# Swaps in a minibinder against a DUF2622 protein

The binder covered a stretch of β-sheet, with its flanking loops and one side of a helix, on a DUF2622 domain-containing protein from Morganellaceae. This surface was largely hydrophobic, with charged side chains around it. The binder was a 73-residue miniprotein with three helices. Nothing was tested at the bench: all structures and effects on binding were computed.

Target sequence (possibly one domain of the protein): MANYLVRVEIYDASYKEYDELHERMLRLGFYRRITSSDGKNHNLPDGTYFGTSDWEKTTILSRVMNASKPLSKREPAVFVGVLADWAASLYQSN

Starting binder: SEGAWIKALVAALIADTKKEAEAAFAEFEELYRKYIGPKLIEQGKMTPEEFEEFMRSRREDFERFAAERFRGQ

Backbone model:
Amino acid sequence: MANYLVRVEIYDASYKEYDELHERMLRLGFYRRITSSDGKNHNLPDGTYFGTSDWEKTTILSRVMNASKPLSKREPAVFVGVLADWAASLYQSN
Amino acid sequence: SEGAWIKALVAALIADTKKEAEAAFAEFEELYRKYIGPKLIEQGKMTPEEFEEFMRSRREDFERFAAERFRGQ
């Protein structure tokens, strides 16, 4: 079980494709928000997602590519990265 | 602060230009090595060699993403 940050860029897409992308990412367990250890939610920039998963990074990459490719006019750009030891310090103010 | 590395990583992933993305990712690497790596090693969660492999893997993931995102730039 690890925490992952995922960035997906799709190309030449309308709001319909972006809405579908968000739904597909949610079904994979990835949300447009990140929750800090104090329970506060923080919105992530467009195309950026957070989730906790038992899947290996390469599996997540494959699943996200499969979900996003039909929604994009060209190959999507995808980043998947494990977040080690982050929760207590995330988005601490000033 | 320890949270600064995730802001740098996010900045790299949403940057509009390759130059901005590379600069932000380098900042992420610097902050992670300064604040997170020592903790993971001291806690026994990683050896120094495992931490360097982790960092290399993140760089490879970023390079793959950036190559596609900034294709033609």

In binder helix 1, W5 lay against target L83 and W86, L9 against target L5, V10 and I14 against target P45, and L13 against target L5, R7 and F79. Y32 in helix 2 hydrogen-bonded to the backbone of target A84. Helix 3 ran across the sheet, with binder F65 on target R7, A77, V78 and F79, flanked by salt bridges from binder D61 to target K57 and binder R69 to target E9.

A script chose the swaps, all of them in the binder. Each variant was built on and compared with the baseline, the best design up to that point.

## Helix 3 on the sheet, and neighboring contacts

It seemed that I36T with E68V left predicted affinity far lower. Binder I36 had only grazed target D85, while E68 had rested on target E75 and A77 and made a backbone hydrogen bond to target R74. The variant could not be placed reliably, and neither swap could be singled out. Both were dropped.

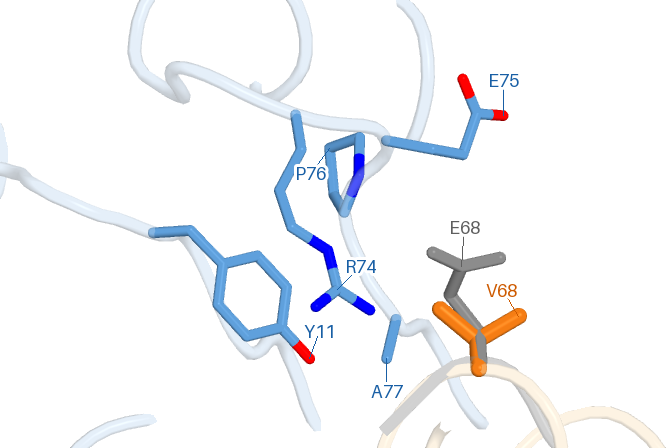
E68V overlaid on the baseline pose near target R74, E75 and A77, with the old side chain gray, the new one orange and target residues blue. Each close-up shows one of several predicted models, with close polar atoms joined by dashes; the text goes by what most predictions agree on, which may be fewer bonds.

For this binder, E2Y with R69N was predicted to hinder binding severely. Binder E2 had touched target S89, and R69 had formed the salt bridge to target E9. No dependable pose emerged. Short, neutral asparagine cannot form a salt bridge, a possible cause, though the tyrosine may also have mattered.

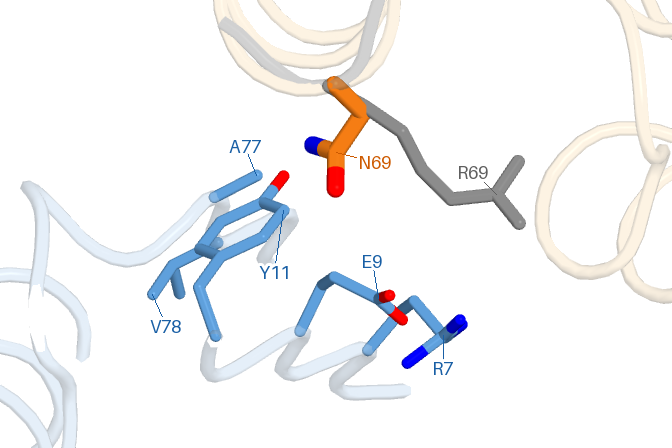
R69N superimposed on the baseline pose, beside target R7, E9 and Y11.

With R58D, D61V and R69K in place, modelled binding was about the same as for the baseline. Binder R58 had sat near the like-charged target K57, and D58 now took over the salt bridge that D61 gave up. V61 settled against target L61, F79 and V80, while K69 kept the pairing with target E9. Binder F25 and F62 reached target F79, but L13 lost its backbone hydrogen bond to target R7. Gains and losses may have cancelled, and the starting design stayed.

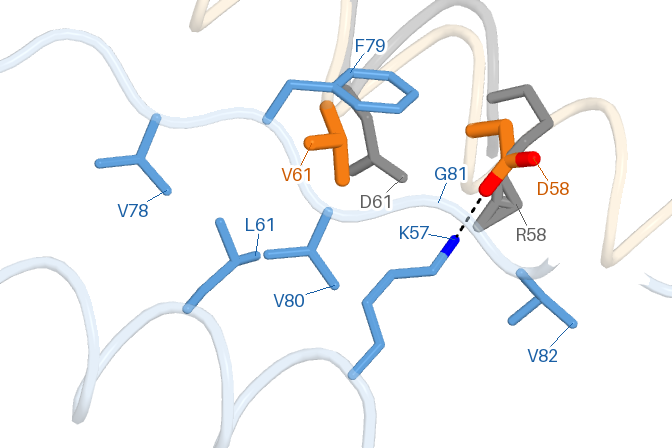
D61V and R58D with target K57, L61, F79 and V80.

E2S with F65M appeared to leave computed affinity much lower. Binder E2 had met only target S89, whereas F65 had spread over target R7, A77, V78 and F79. The variant had no clear placement. Flexible methionine may cover that patch less well than a flat ring, although it was not tested alone.

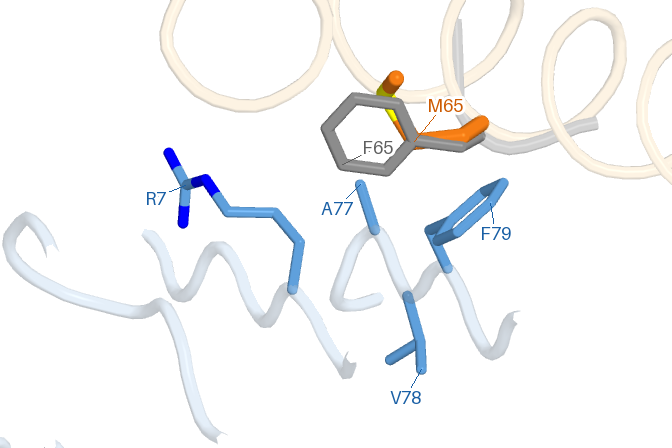
F65M laid over the baseline pose, with target R7, A77, V78 and F79.

The combination of I14T, D61V and E68V greatly hindered predicted binding. Binder T14 still met target P45, and V68 still met target E75 and A77. V61 touched only target F79, and no new acid replaced its salt bridge to target K57. That unpaired lysine, or polar threonine against proline, may have outweighed a new hydrogen bond from binder R58 to the backbone of target V82.

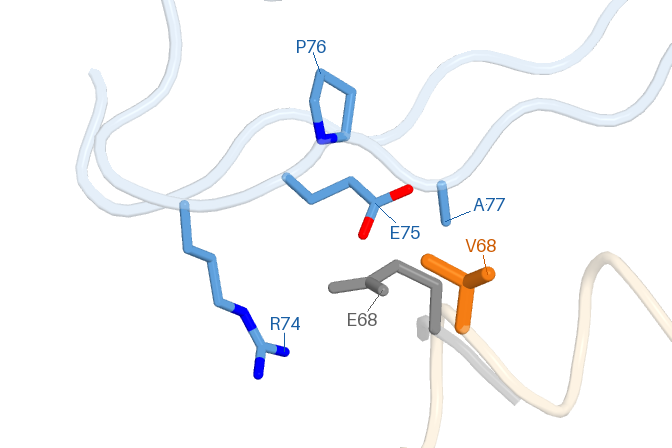
E68V beside target R74, E75, P76 and A77.

With K7I, L13M and Y32G in place, binding was expected to be far weaker than for the baseline. Binder K7 had no steady partner, L13 had lain on target L5, R7 and F79, and Y32 had bonded to target A84. Glycine removes that side chain and can loosen a helix, but without a trustworthy pose the cause stayed open.

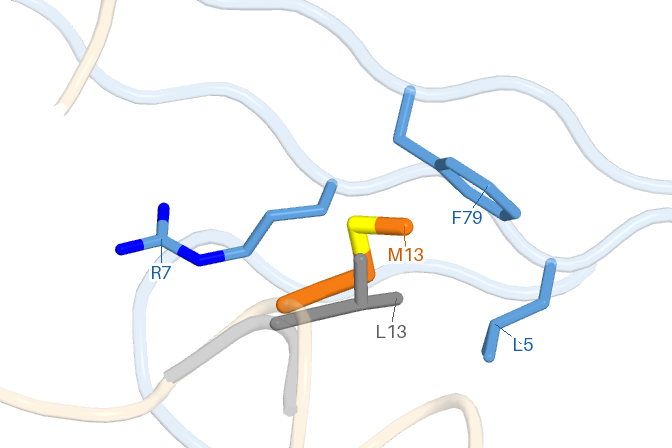
L13M overlaid on the baseline pose, facing target L5, R7 and F79.

It seemed that F54K, E68V and R69K left predicted affinity higher, and this variant became the baseline. Binder K54 gave up the phenylalanine's contact with target V82. V68 kept the glutamate's contacts while removing a negative charge beside target E75. K69 held the salt bridge to target E9 and added a backbone hydrogen bond to target R74.

Elsewhere, binder R58 left target K57 and bonded to the backbone of V82, binder L40 reached target A84, and binder F62 reached target F79, though L13 lost its bond to target R7. Reduced repulsion may have helped. E68V had also appeared in much poorer variants and R69K in a neutral one, so the credit went to the combination.

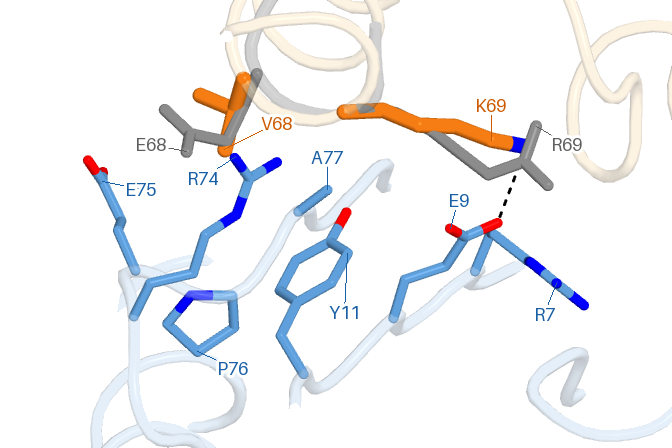
R69K and E68V among target R7, E9, R74, E75 and A77.

## Around target R7, P45 and F79

For this binder, L13A, K45L and D61Y sharply hindered modelled binding. Binder L13 had covered target R7 and F79, D61 had paired with target K57, and K45 sat in a loop without a lasting contact. No reliable complex was found. Alanine would cover less of the sheet, and tyrosine would put bulk where the salt bridge had been, so either could have been responsible.

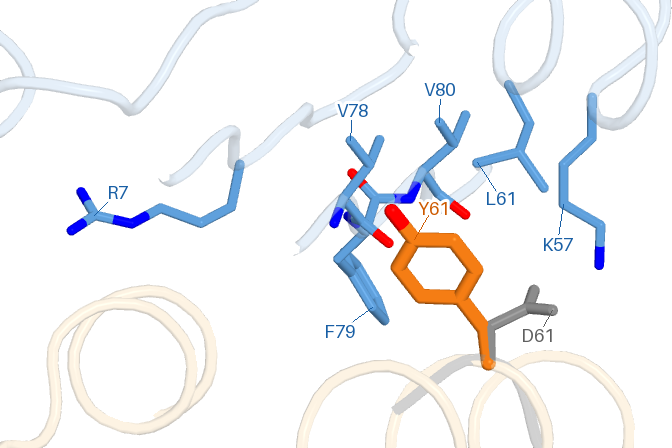
D61Y superimposed on the baseline pose, near target K57, L61 and F79.

With L13W and K45Y in place, computed binding was far weaker than for the baseline, and the pose was uncertain. Of the two original residues, only binder L13 had steadily touched the target, at R7 and F79. Tryptophan may have been too large there, though the loop swap could not be excluded.

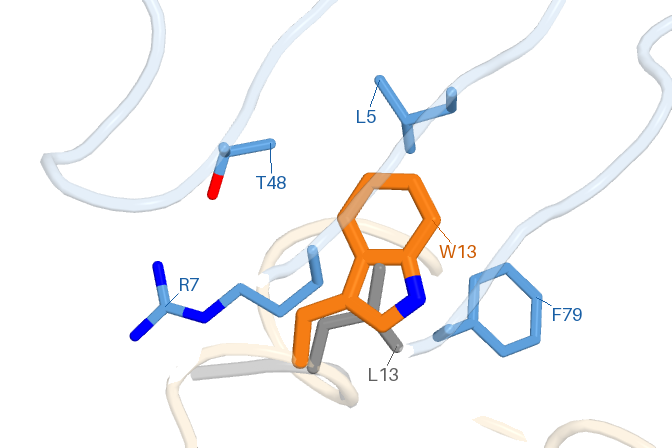
L13W laid over the baseline pose, with target L5, R7, T48 and F79.

E2Q with D61E seemed to leave predicted affinity much lower. Binder E2 had merely brushed target Q92, while D61 had lain against target F79 and paired with K57. Glutamate keeps the charge but adds a methylene, which may have spoiled the fit. No convincing pose was available to check this.

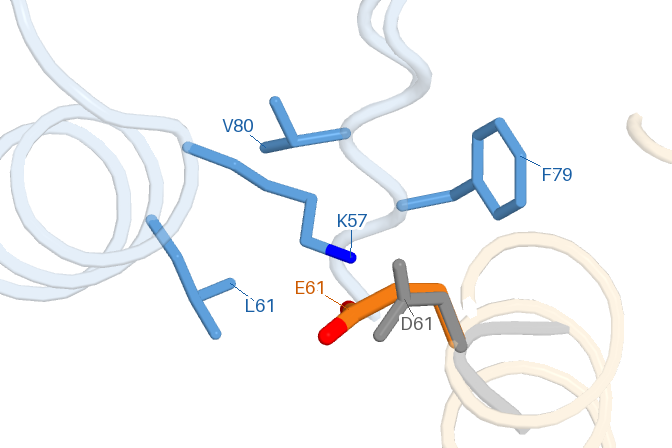
D61E overlaid on the baseline pose, beside target K57, L61, F79 and V80.

Together, I14V and R71N were predicted to hinder binding greatly. Binder V14 kept the contact with target P45 and added target R7, N71 skimmed target R74 as the arginine had, and L13 regained its backbone bond to target R7. These contacts did not explain the loss.

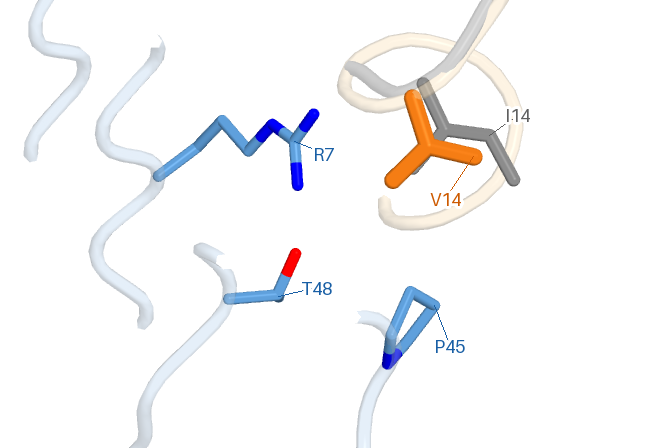
I14V with target R7, P45 and T48.

With E2D and L13F in place, modelled binding fell far below the baseline's. Binder E2 had been marginal, near target Q92, whereas L13 had sat directly on target R7 and F79. The variant found no dependable placement. As with tryptophan, an aromatic ring may have fitted poorly in the leucine's space, though the swap at position 2 clouded that reading.

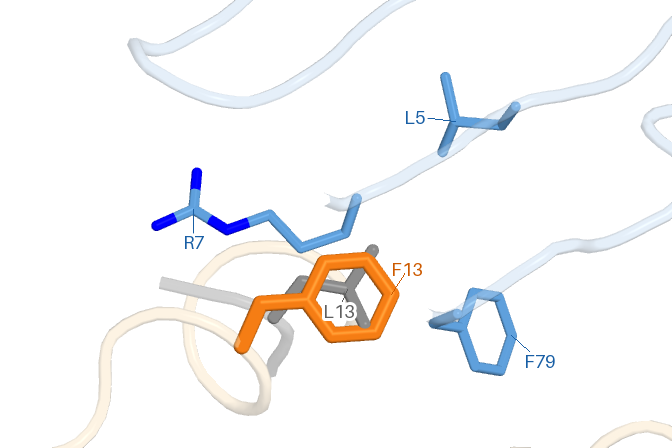
L13F with target L5, R7 and F79.

## Target K57 and the rim of the site

It seemed that V10L with R58D left computed affinity higher, and both were carried forward. Binder L10 stayed on target P45 with a larger side chain. D58 formed a salt bridge with target K57, while binder K54 took over the arginine's hydrogen bond to the backbone of target V82. Gaining a charge pair while preserving that bond was a plausible benefit, but the leucine's share was unknown.

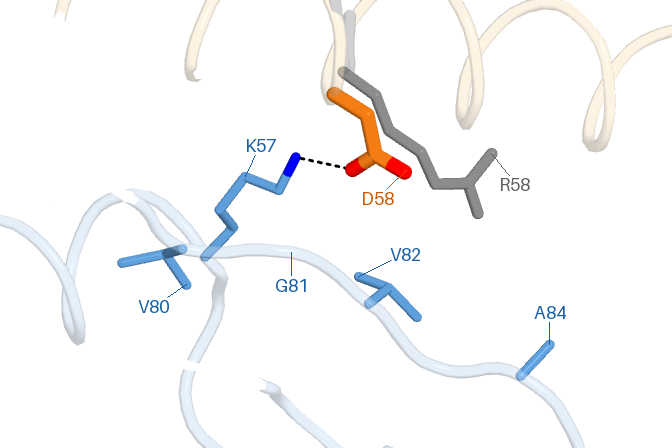
R58D near target K57, G81 and V82.

For this binder, L13M with D58T was predicted to be binding-neutral, and neither was kept. Binder M13 covered target R7 and F79 as leucine had. T58 traded the salt bridge to target K57 for contact with F79, binder K54 lost its bond to target V82, and binder L10 reached target L5. The added packing may have offset the polar losses, with binder D61 still available to target K57.

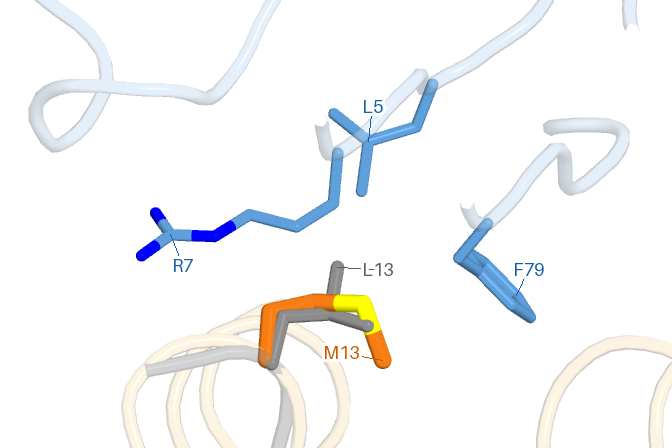
L13M against target L5, R7 and F79.

With Q43H and S57Y in place, expected binding was far weaker than for the baseline. Binder Q43 had made no regular contact, but S57 had hydrogen-bonded to target K57. The variant could not be positioned with confidence. A tyrosine in place of the small serine may have crowded the lysine and its acidic partners.

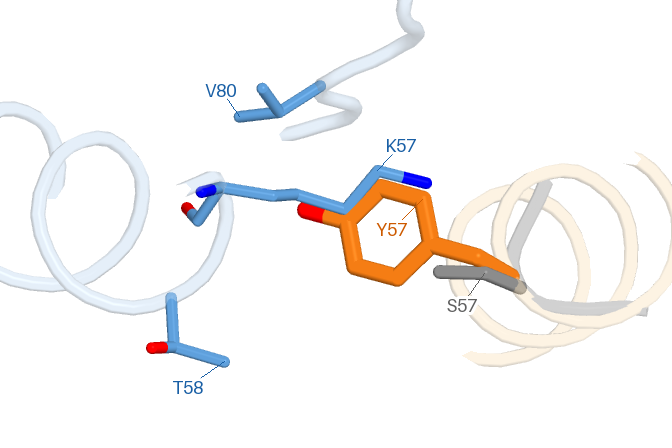
S57Y superimposed on the baseline pose, with target K57, T58 and V80.

L13M, K45I and D58N appeared to leave predicted affinity lower. Binder M13 stayed on target R7 and F79 and added a backbone bond to R7, while I45 lost a faint contact with target D85. N58 exchanged the salt bridge to target K57 for a hydrogen bond, touched target G81, and replaced binder K54 at the backbone of target V82. Since L13M with uncharged T58 had been tolerated, lost charge alone was an unlikely explanation. Suspicion fell on asparagine itself or the loop isoleucine.

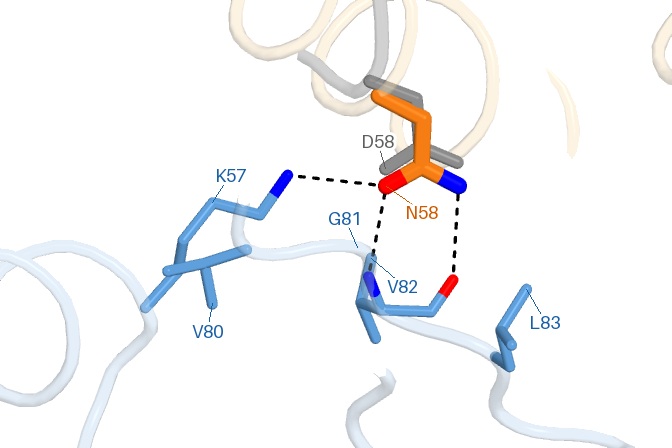
D58N beside target K57, G81 and V82.

The pair E2N and K39S was binding-neutral in the predictions and was not adopted. Neither original residue had held a steady contact in this baseline. Binder N2 just reached target S89 and Q92, S39 stayed clear, and I36 came against target D85. Such peripheral changes apparently mattered little.

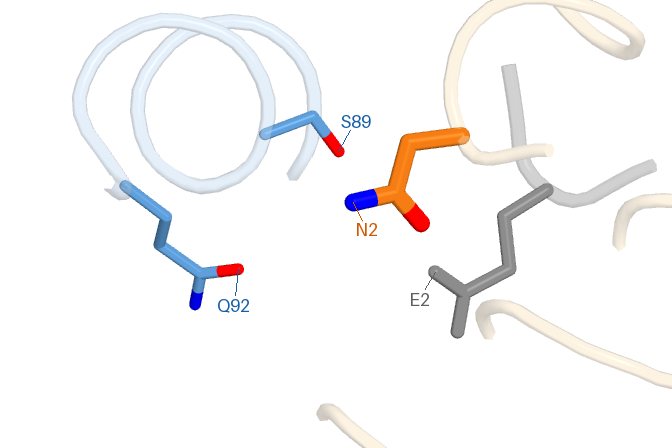
E2N near target S89 and Q92.

## The patch from target L61 to A77

With Y32H and D61V in place, modelled binding was stronger than for the baseline, and both swaps were kept. Binder H32 gave up the hydrogen bond to target A84. V61 lost the salt bridge to target K57 but lay against target L61 and F79, hydrophobic neighbors suited to valine. D61V had been part of a neutral variant with D58 and a much poorer one with R58. This suggested that valine worked when binder D58 could pair with the lysine, although the histidine's contribution was not isolated.

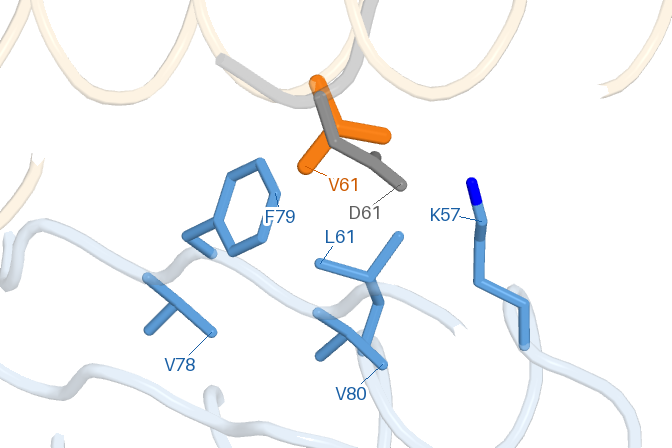
D61V among target K57, L61, F79 and V80.

It seemed that L13M, F65Y and K69R left predicted affinity far lower. Binder M13 added contact with target L5 and a backbone bond to R7, while binder L10 left target P45. Y65 stayed on target R7, A77, V78 and F79 but no longer touched E9. R69 lost the salt bridge to target E9 while remaining near the positive R7. Arginine had made that bridge in the starting design, so the new hydroxyl may have disturbed the local arrangement.

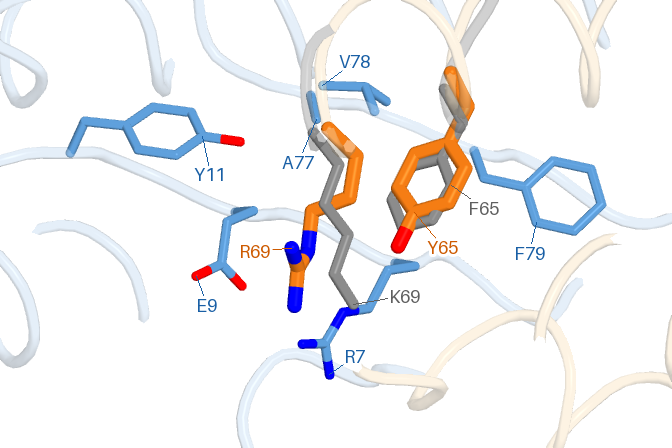
F65Y and K69R with target R7, E9, A77 and F79.

## The whole interface

The best design carried V10L, Y32H, F54K, R58D, D61V, E68V and R69K. It was predicted to bind far better than the start, with a confidently modelled interface.

Final binder: SEGAWIKALLAALIADTKKEAEAAFAEFEELHRKYIGPKLIEQGKMTPEEFEEKMRSDREVFERFAAVKFRGQ

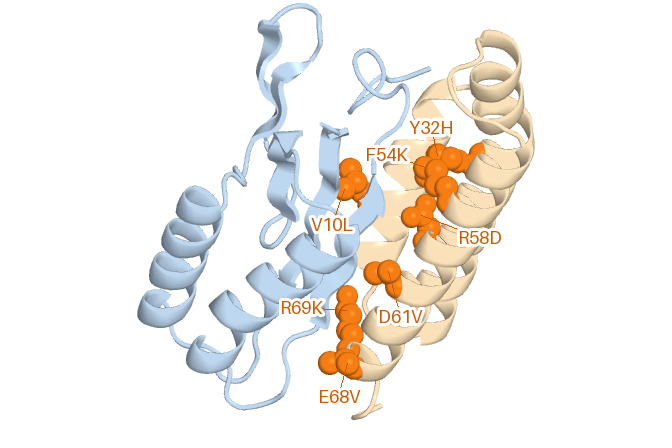
The final complex, with the target pale blue, the binder pale orange and side chains that differ from the start as orange spheres.

The predictions favored a hydrophobic cover over target F79, supplied by binder L9, L13, F25, V61, F62 and F65. Binder L10 and I14 extended it onto target P45, W5 onto target L83 and W86, and V68 onto target E75 and A77. They also favored complementary charges on either side: an acid and a small serine for target K57, and a basic residue for target E9. The best arrangement used binder D58, S57 and K69 for these roles, leaving position 61 free for valine against target L61.

Because swaps always came in groups, the cautions were inferences. The predictions favored leucine at binder position 13, sometimes tolerated methionine, and went against variants with alanine or an aromatic ring there. They also went against variants that shortened I14, replaced F65 with methionine or tyrosine, or put glycine at 32, tyrosine at 57, or tyrosine or glutamate at 61. Leaving target K57 or E9 without an oppositely charged partner consistently accompanied much weaker predicted binding.